The starting design is a 74-residue helical minibinder, modelled with two of its helices lying against the beta subunit of bacterial integration host factor, a protein that bends DNA.

Target sequence: MTKADIVESIASQTGLTKVETKAVVEGVFTSIKDALAEGQRIELRGFGVFTVKSRKSRLARNPRTGAPVSLEKRYVPVFKTSPEFQDRVDADMKDPKPKAAKAPKVAKAAKVKKAKKATK

Starting design: SAEELRRLVERIYRALRDLARENGNRGLLELLLPSADTVVRILGRERGMSDAEIEAVARSAQRMAERVLREANQ

Here is the predicted structure of the unmutated complex.
């Protein structure tokens, strides 16, 4: 599943154009990345939390001052799912919905509609 | 024009809000608010609007998004 598939699905469900939908999808991801790059926290109820964590902070001594220093501090964007999200995924995996892999079959279904030659 | 862009973004936000509410997708609803400025800028550039026009709409985008997201479904 690609970004284009997500855009198409939302556009179909809302009646928005693909251009309009793509602008929102891209806007959402850009906003998240920008906020995290600024060190902000993004809490999305029912979905999860985006934060920035520092990794592998170790104390060493500056040979010049003797003061403690972290040898290598990295900032890493992380996402933690909410319990509701986790529960939804677990439930759906145990009781699979009708196959929504329509993206490959969408072209085939569209061909059938265009043909207007229903066998029914 | 700035007015056309504002109306367009508002209609987009209503449509996505309604979809998210129907599906119980609270994450989408919460993502829409911080995205408003960026969505305005992307759509404004797609429409060939000047930076000044885009900025005028972007300055009110967050308030528009907050209003739309607090409205009951139409």
């Amino acid at each position: 599943m690609t970004k284009a598939d997500i855009v198409e699905s939302i556009a179909s469900q809302t009646g928005l154009t693909k251009v309009e939908t793509k602008a929102v999808v891209e806007g959402v991801f850009t906003s998240i990345k920008d906020a995290l790059a600024e060190g902000q926290r993004i809490e999305l109820r029912g979905f999860g939390v985006f934060t920035v964590k520092s990794r592998k902070s170790r104390l060493a001594r500056n040979p010049r001052t003797g003061a403690p220093v972290s040898l290598e501090k990295r900032y890493v964007p992380v996402f933690k799912t909410s319990p509701e999200f986790q529960d939804r995924v677990d439930a759906d995996m145990k009781d699979p919905k009708p196959k929504a892999a329509k993206a490959p079959k969408v072209a085939k279904a569209a061909k059938v509609k265009k043909a207007k030659k229903a066998t029914k | 024009s700035a007015e056309e862009l504002r109306r367009l973004v508002e209609r987009i936000y209503r449509a996505l809000r309604d979809l998210a509410r129907e599906n119980g997708n609270r994450g989408l609803l919460e993502l829409l608010l911080p995205s408003a400025d960026t969505v305005v800028r992307i759509l404004g550039r797609e429409r060939g609007m000047s930076d000044a026009e885009i900025e005028a709409v972007a300055r009110s985008a967050q308030r528009m998004a907050e209003r739309v997201l607090r409205e009951a479904n139409q």

Nothing here comes from a binding experiment; every structure and every effect is a prediction.

On the binder's first helix, Leu8, Ile12, Ala15, Leu16 and Leu19 cover a patch formed by the target's Gln13, Thr14, Leu16, Glu20 and Val24. The second helix follows the target from Ala23 to Ile32, and at one end reaches target Leu44 and Arg45, where binder Arg26 also forms a salt bridge with target Glu84. Each step alters the parent sequence, meaning the best design so far, and is judged against it.

What happens with I12M and L16N together? Both positions are on the first helix, where Ile12 rests against target Leu16 and Glu20, and the binder's Leu16 against target Leu16 and Val24.

Result: The pair is predicted to weaken binding greatly, and no reliable placement emerges for the binder. A polar asparagine probably suits this greasy patch poorly, but its effect cannot be separated from the methionine's.

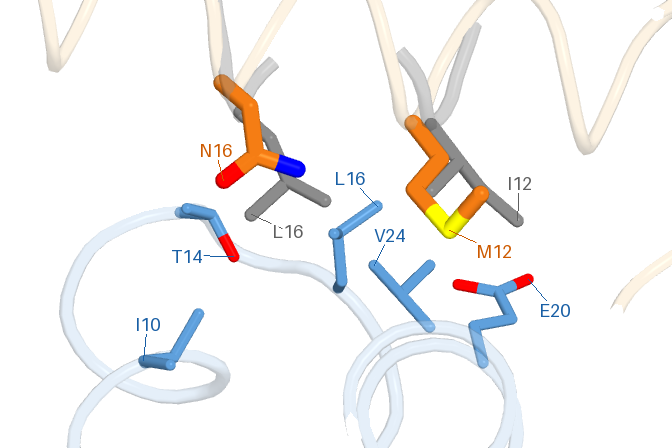
I12M and L16N laid onto the parent's pose, with old side chains gray, new ones orange, and target residues, including Leu16, Glu20 and Val24, blue. Only one of the repeated predictions is pictured each time, with dashes for its possible hydrogen bonds; the text follows the consensus of the predictions, so the two can differ.

How does E30W fare? Glu30, on the binder's second helix, lies against target Leu44 and Arg45 and hydrogen-bonds to the backbone of Arg45.

Result: This variant is predicted to bind more weakly. Tryptophan only grazes those two residues and the hydrogen bond is gone, so its bulk seems a poor exchange for a polar link to the backbone.

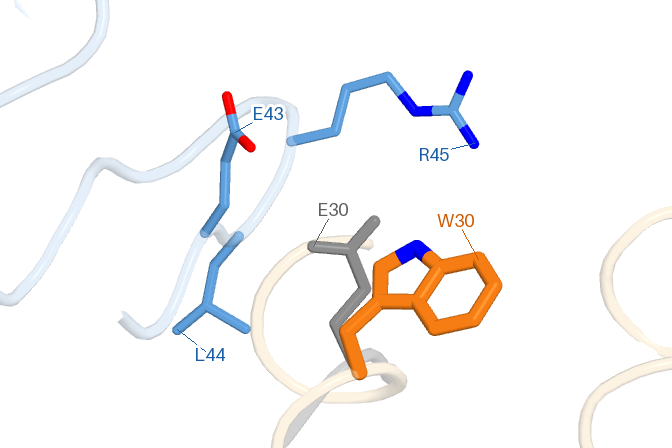
E30W beside target Glu43, Leu44 and Arg45.

What about L43H, farther along the second helix, where Leu43 sits against target Ala23?

Result: Predicted binding is much weaker, and the binder's position becomes uncertain. Alanine offers only a methyl group, which plausibly suits leucine better than a polar ring.

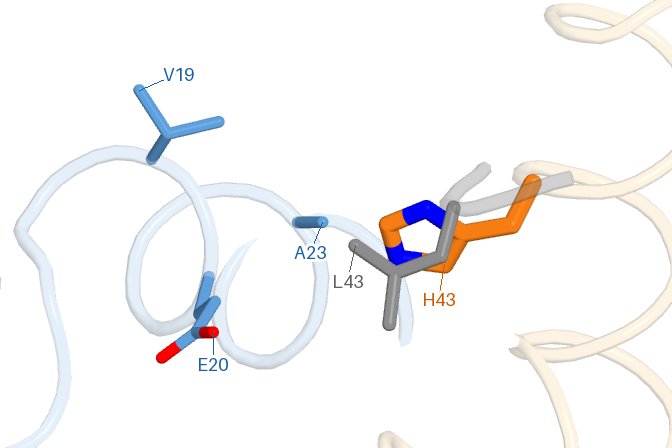
L43H with target Val19, Glu20 and Ala23.

What does T38H do? Thr38, midway along the second helix, touches target Gly27 and Thr30 and hydrogen-bonds to target Ser31.

Result: The substitution is predicted to strengthen binding and enters the parent sequence. His38 lies against Gly27, Thr30 and Ser31 and hydrogen-bonds to target Asp34. The longer side chain may help by reaching a new polar partner while still covering the shallow surface at the glycine.

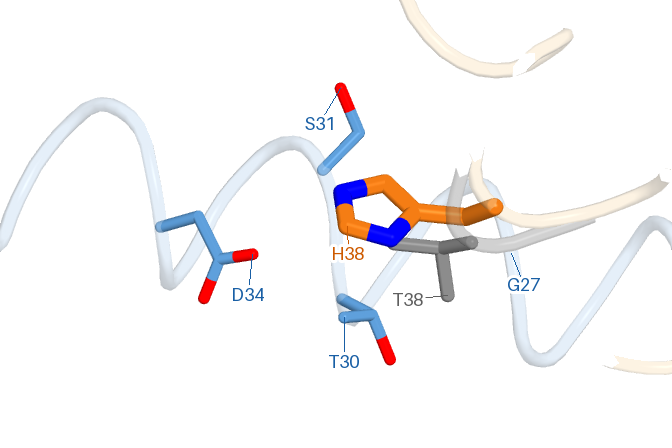
T38H with target Gly27, Thr30, Ser31 and Asp34.

Does L28P matter, given that Leu28 on the second helix has no consistent contact with the target?

Result: It is predicted to weaken binding. Pro28 meets Ala115 in the target's tail, but the binder moves and its Glu30 no longer rests against target Arg45. Proline lacks the amide hydrogen that helices use for bonding, so local distortion is a reasonable guess.

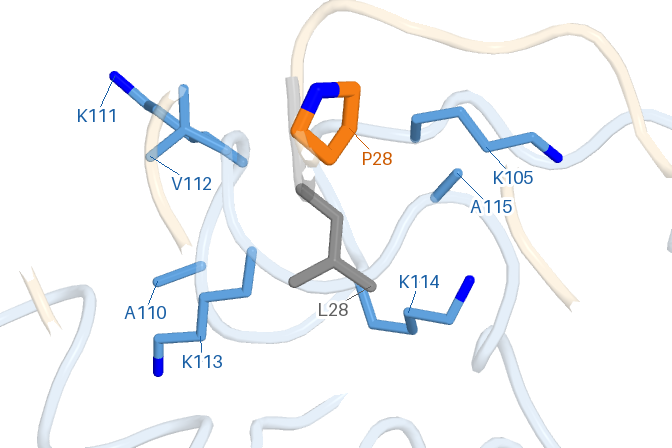
L28P near the target's tail, including Lys113, Lys114 and Ala115.

Suppose the step is H38L: what follows? Binder His38 covers target Gly27, Thr30 and Ser31 and hydrogen-bonds to Asp34.

Result: The leucine variant is predicted to bind more weakly, so histidine stays. Leu38 touches Thr30 and Ser31 but loses Gly27 and Asp34. Although binder Ser35 gains a hydrogen bond to Ser31, position 38 appears to need hydrogen-bonding ability of its own.

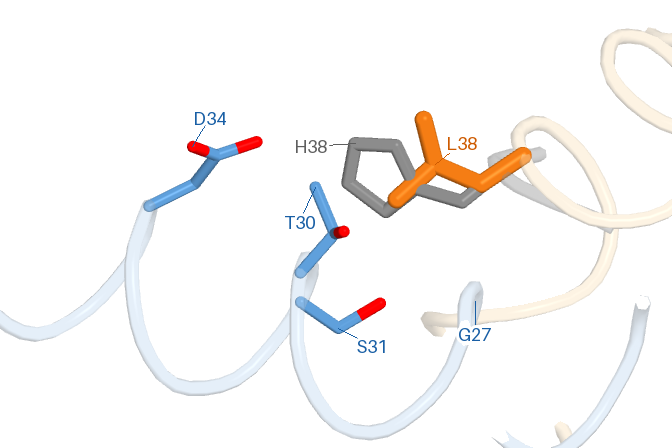
H38L among target Gly27, Thr30, Ser31 and Asp34.

How do L32Q and L43H behave in combination? On the second helix, Leu32 just brushes target Val24, and Leu43 contacts target Ala23.

Result: Together they are predicted to weaken binding sharply, leaving no dependable model of the complex. L43H has a similar effect alone and may be explanation enough, so we learn little about the glutamine.

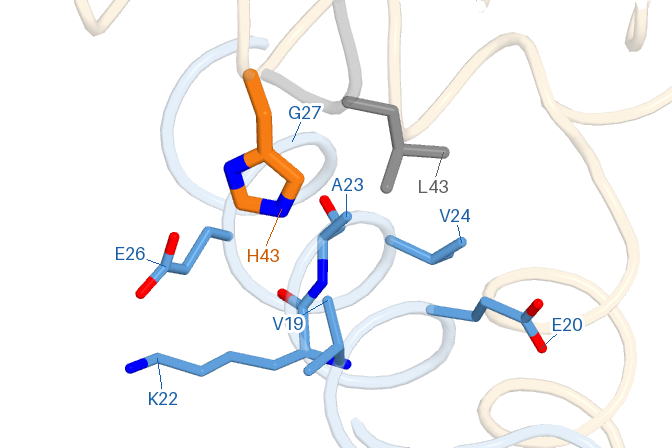
L43H from the double variant, laid onto the parent's pose near target Glu20, Ala23 and Val24.

What would you expect from I42S? Ile42, on the second helix, leans on target Ala23 and Glu26.

Result: Predicted binding is essentially unchanged, and the parent sequence keeps isoleucine. Serine scarcely reaches Ala23. Binder Arg11 loses a salt bridge to target Glu20, and His38 loses its contacts with target Ser31 and Asp34. In return, binder Pro34 settles against Ser31, and Ser35 touches target Gly27 and hydrogen-bonds to its backbone. These gains and losses may cancel.

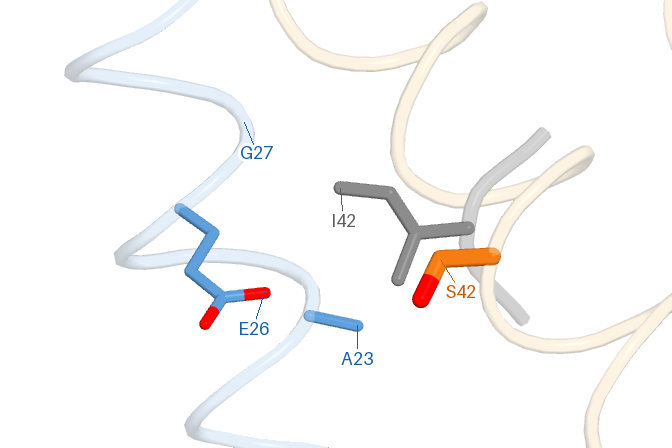
I42S with target Ala23, Glu26 and Gly27.

What if two side chains shrink at once, with E30D and L43G? Binder Glu30 touches target Leu44 and Arg45 and bonds to the latter's backbone, while Leu43 covers target Ala23.

Result: The variant is predicted to bind far more weakly, with no clear way of docking. Aspartate may fall short of the backbone, and glycine both removes a nonpolar contact and tends to loosen helices. Either could be responsible.

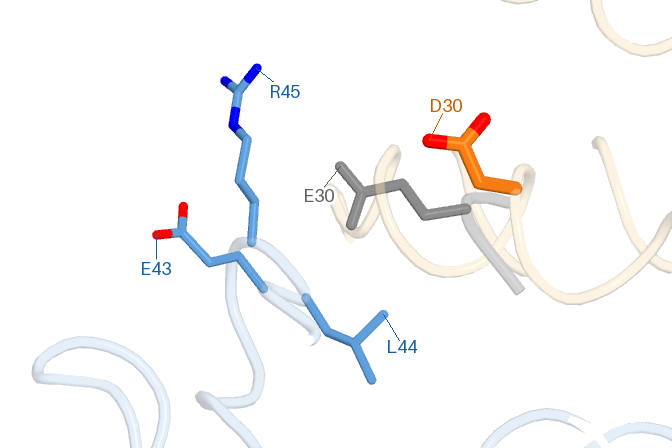
E30D from the double variant, with target Glu43, Leu44 and Arg45.

Where does H38N lead? The binder's histidine lies over target Gly27, Thr30 and Ser31, with its hydrogen bond to Asp34.

Result: The asparagine variant is predicted to bind more tightly and becomes the parent sequence. Asn38 touches Gly27 and Thr30 and hydrogen-bonds to Ser31, which loses its bond to the backbone of binder Pro34. A compact amide plausibly suits this polar spot, but the original threonine has the same partners, so contacts alone do not explain the advantage.

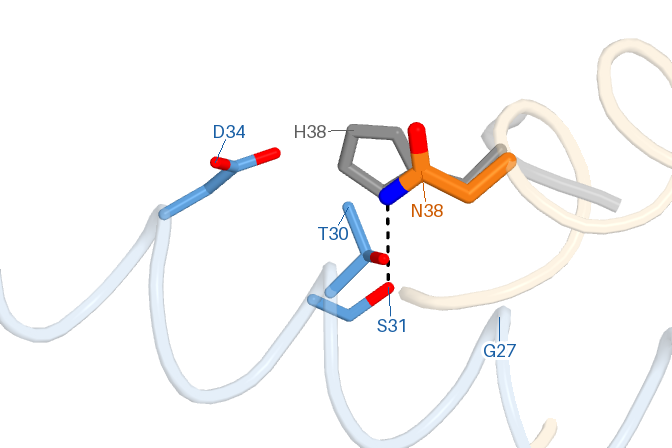
H38N facing target Gly27, Thr30, Ser31 and Asp34.

How does the interface respond to L32Y, where the binder's Leu32 makes only glancing contact with target Val24?

Result: Tyrosine is predicted to weaken binding greatly. It reaches target Val28, but the binder shifts. Binder Val39 gains target Ala23, while binder Leu16 parts from target Leu16 and binder Arg26 from target Arg45 and Glu84. The ring seems to find room at the expense of contacts on both helices.

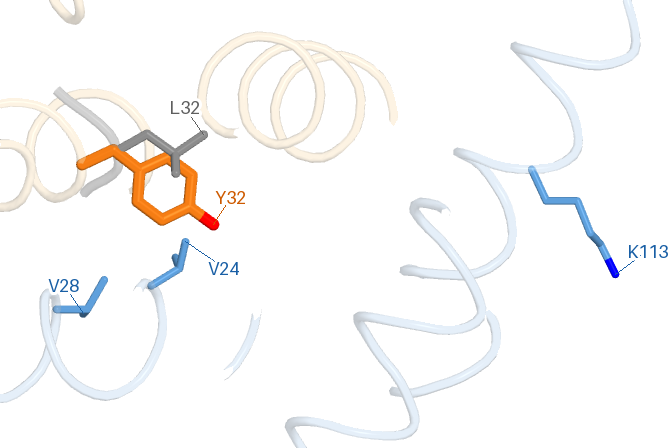
L32Y with target Val24, Val28 and Lys113.

What comes of E30N with L31R? In this parent sequence, Glu30 touches target Leu44 and bonds to the Arg45 backbone, and Leu31 nestles among target Val28, Ile32 and Leu44.

Result: Much weaker binding is predicted, and the complex has no trustworthy arrangement. Putting a charge into that hydrophobic cluster is a likely cause, though the shorter side chain at position 30 may contribute.

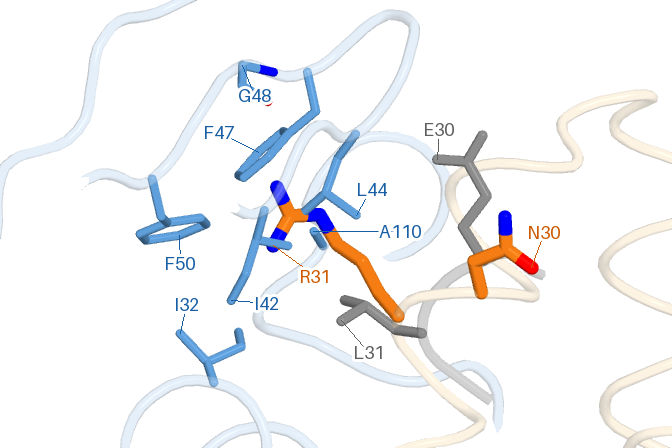
E30N and L31R laid onto the parent's pose, near target Ile32, Leu44 and Phe47.

And S35H? Ser35, on the second helix, sits against target Val28 and now hydrogen-bonds to target Ser31.

Result: This substitution is predicted to weaken binding severely, and the binder cannot be placed with confidence. The helices probably approach too closely here to admit a ring.

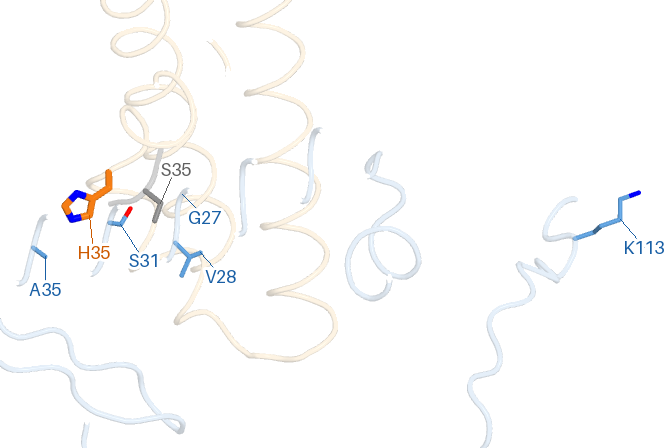
S35H near target Gly27, Val28 and Ser31.

What is the effect of L28I together with L43F? In the current model, binder Leu28 touches Lys113 in the target's tail, and Leu43 remains on target Ala23.

Result: The double variant is predicted to bind much more weakly. Ile28 has no lasting contact, while Phe43 spreads across target Val19, Glu20 and Ala23. The binder moves, and its Arg26 loses the salt bridge to target Glu84. The larger ring may displace the helix, or the branched isoleucine may disturb it; this step cannot tell us which.

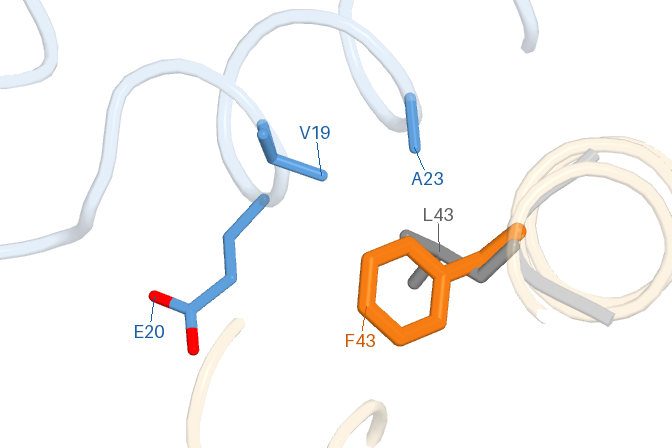
L43F from the double variant, with target Val19, Glu20 and Ala23.

What does L32W bring, in place of the binder leucine that skims target Val24?

Result: A large loss of binding strength is predicted. Trp32 makes only faint contact with target Val24 and Val28. As with tyrosine, the binder shifts, the two Leu16 residues separate, and binder Arg26 leaves target Arg45 and Glu84. The repetition suggests that large aromatic rings here disturb the fit.

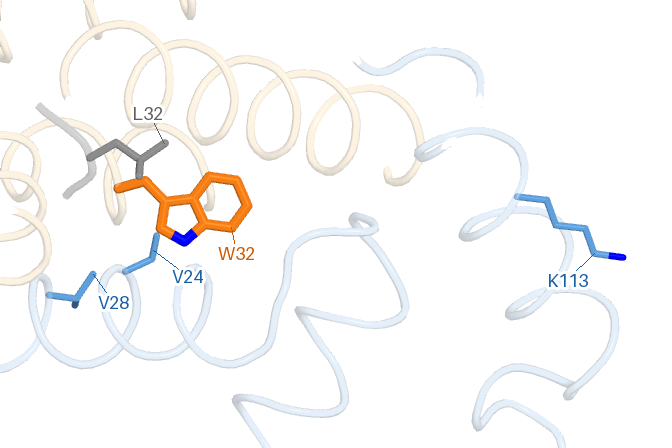
L32W beside target Val24, Val28 and Lys113.

How about S35D, replacing the binder serine that touches target Val28 and bonds to Ser31?

Result: Aspartate is predicted to weaken binding greatly, with no well-defined complex. Burying a charge beside valine is probably costly, and taken with the histidine result, this points to a site for something small and neutral.

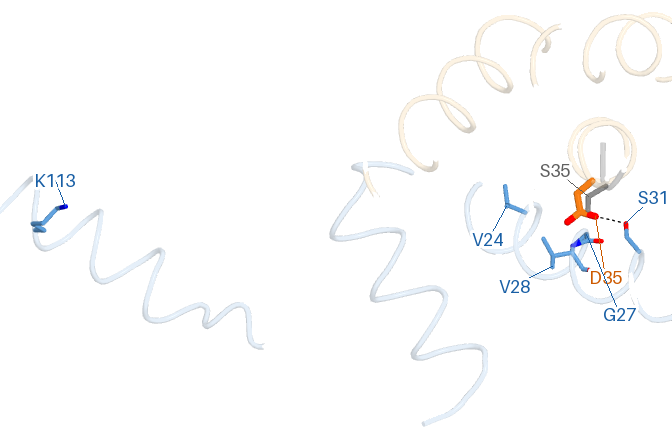
S35D among target Val24, Gly27, Val28 and Ser31.

What happens with G27A and E30Q? The binder's Gly27, early in the second helix, hardly reaches target Leu44 and Arg45, while Glu30 touches Leu44 and bonds to the Arg45 backbone.

Result: The pair is predicted to strengthen binding, and both substitutions are kept. The binder repositions, with Ala27 against target Leu44 and Phe47. Gln30 still touches Leu44 and hydrogen-bonds to the backbones of target Glu43 and Arg45. Alanine adds a helix-favoring methyl group, and glutamine can both donate and accept hydrogen bonds. Either may help, but neither is tested alone.

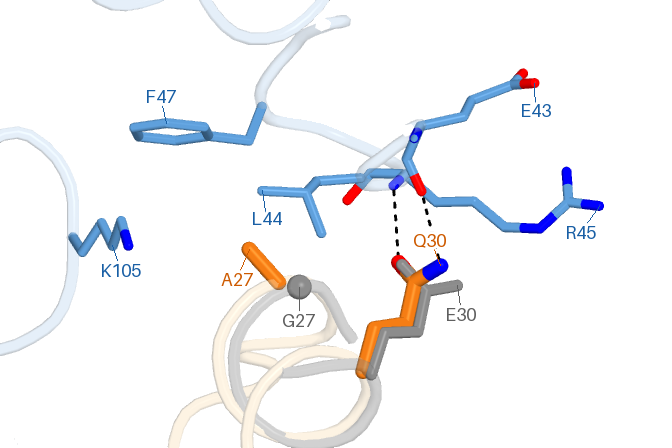
G27A and E30Q with target Glu43, Leu44, Arg45 and Phe47.

The best design overall therefore carries G27A, E30Q and T38N, the last reached by way of histidine. It is predicted to bind far more tightly than the starting design, and its interface is modelled with confidence.

Final sequence: SAEELRRLVERIYRALRDLARENGNRALLQLLLPSADNVVRILGRERGMSDAEIEAVARSAQRMAERVLREANQ

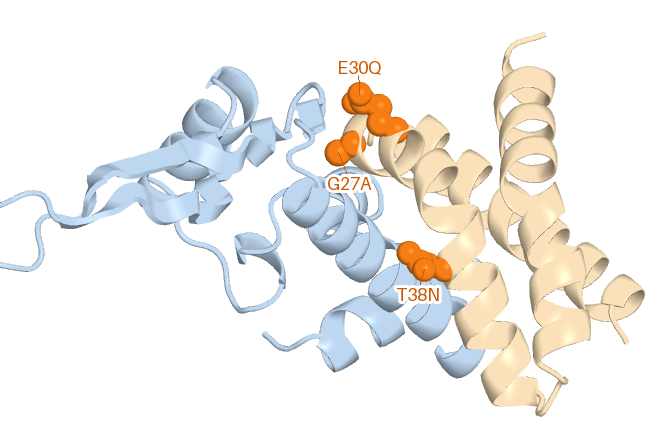
The whole final complex, with the target pale blue, the binder pale orange, and side chains that differ from the start as orange spheres.

So what does this target want from a binder? The predictions favor an aliphatic core: binder Ile12 and Leu16 on the patch around target Leu16, Leu31 among target Val28, Ile32 and Leu44, and Leu43 on target Ala23. Of these, only position 43 is changed alone, so the case for the others is less direct. Binder position 42 is more forgiving and accepts serine.

Around that core, they favor neutral side chains of the appropriate reach: a small serine at binder position 35, a hydrogen-bonding residue at 38 facing target Ser31, with asparagine the best tried, and Ala27 paired with Gln30 to cover target Leu44 and Phe47 and engage the nearby backbone. The salt bridge from binder Arg26 to target Glu84 also looks worth preserving, since several variants with much weaker predicted binding lose it.

The predictions argue against proline at binder position 28, tryptophan at 30, large aromatics at 32, histidine or aspartate at 35, leucine at 38 and histidine at 43. More tentatively, they disfavor polar or charged residues elsewhere in the core, and glycine or phenylalanine at 43.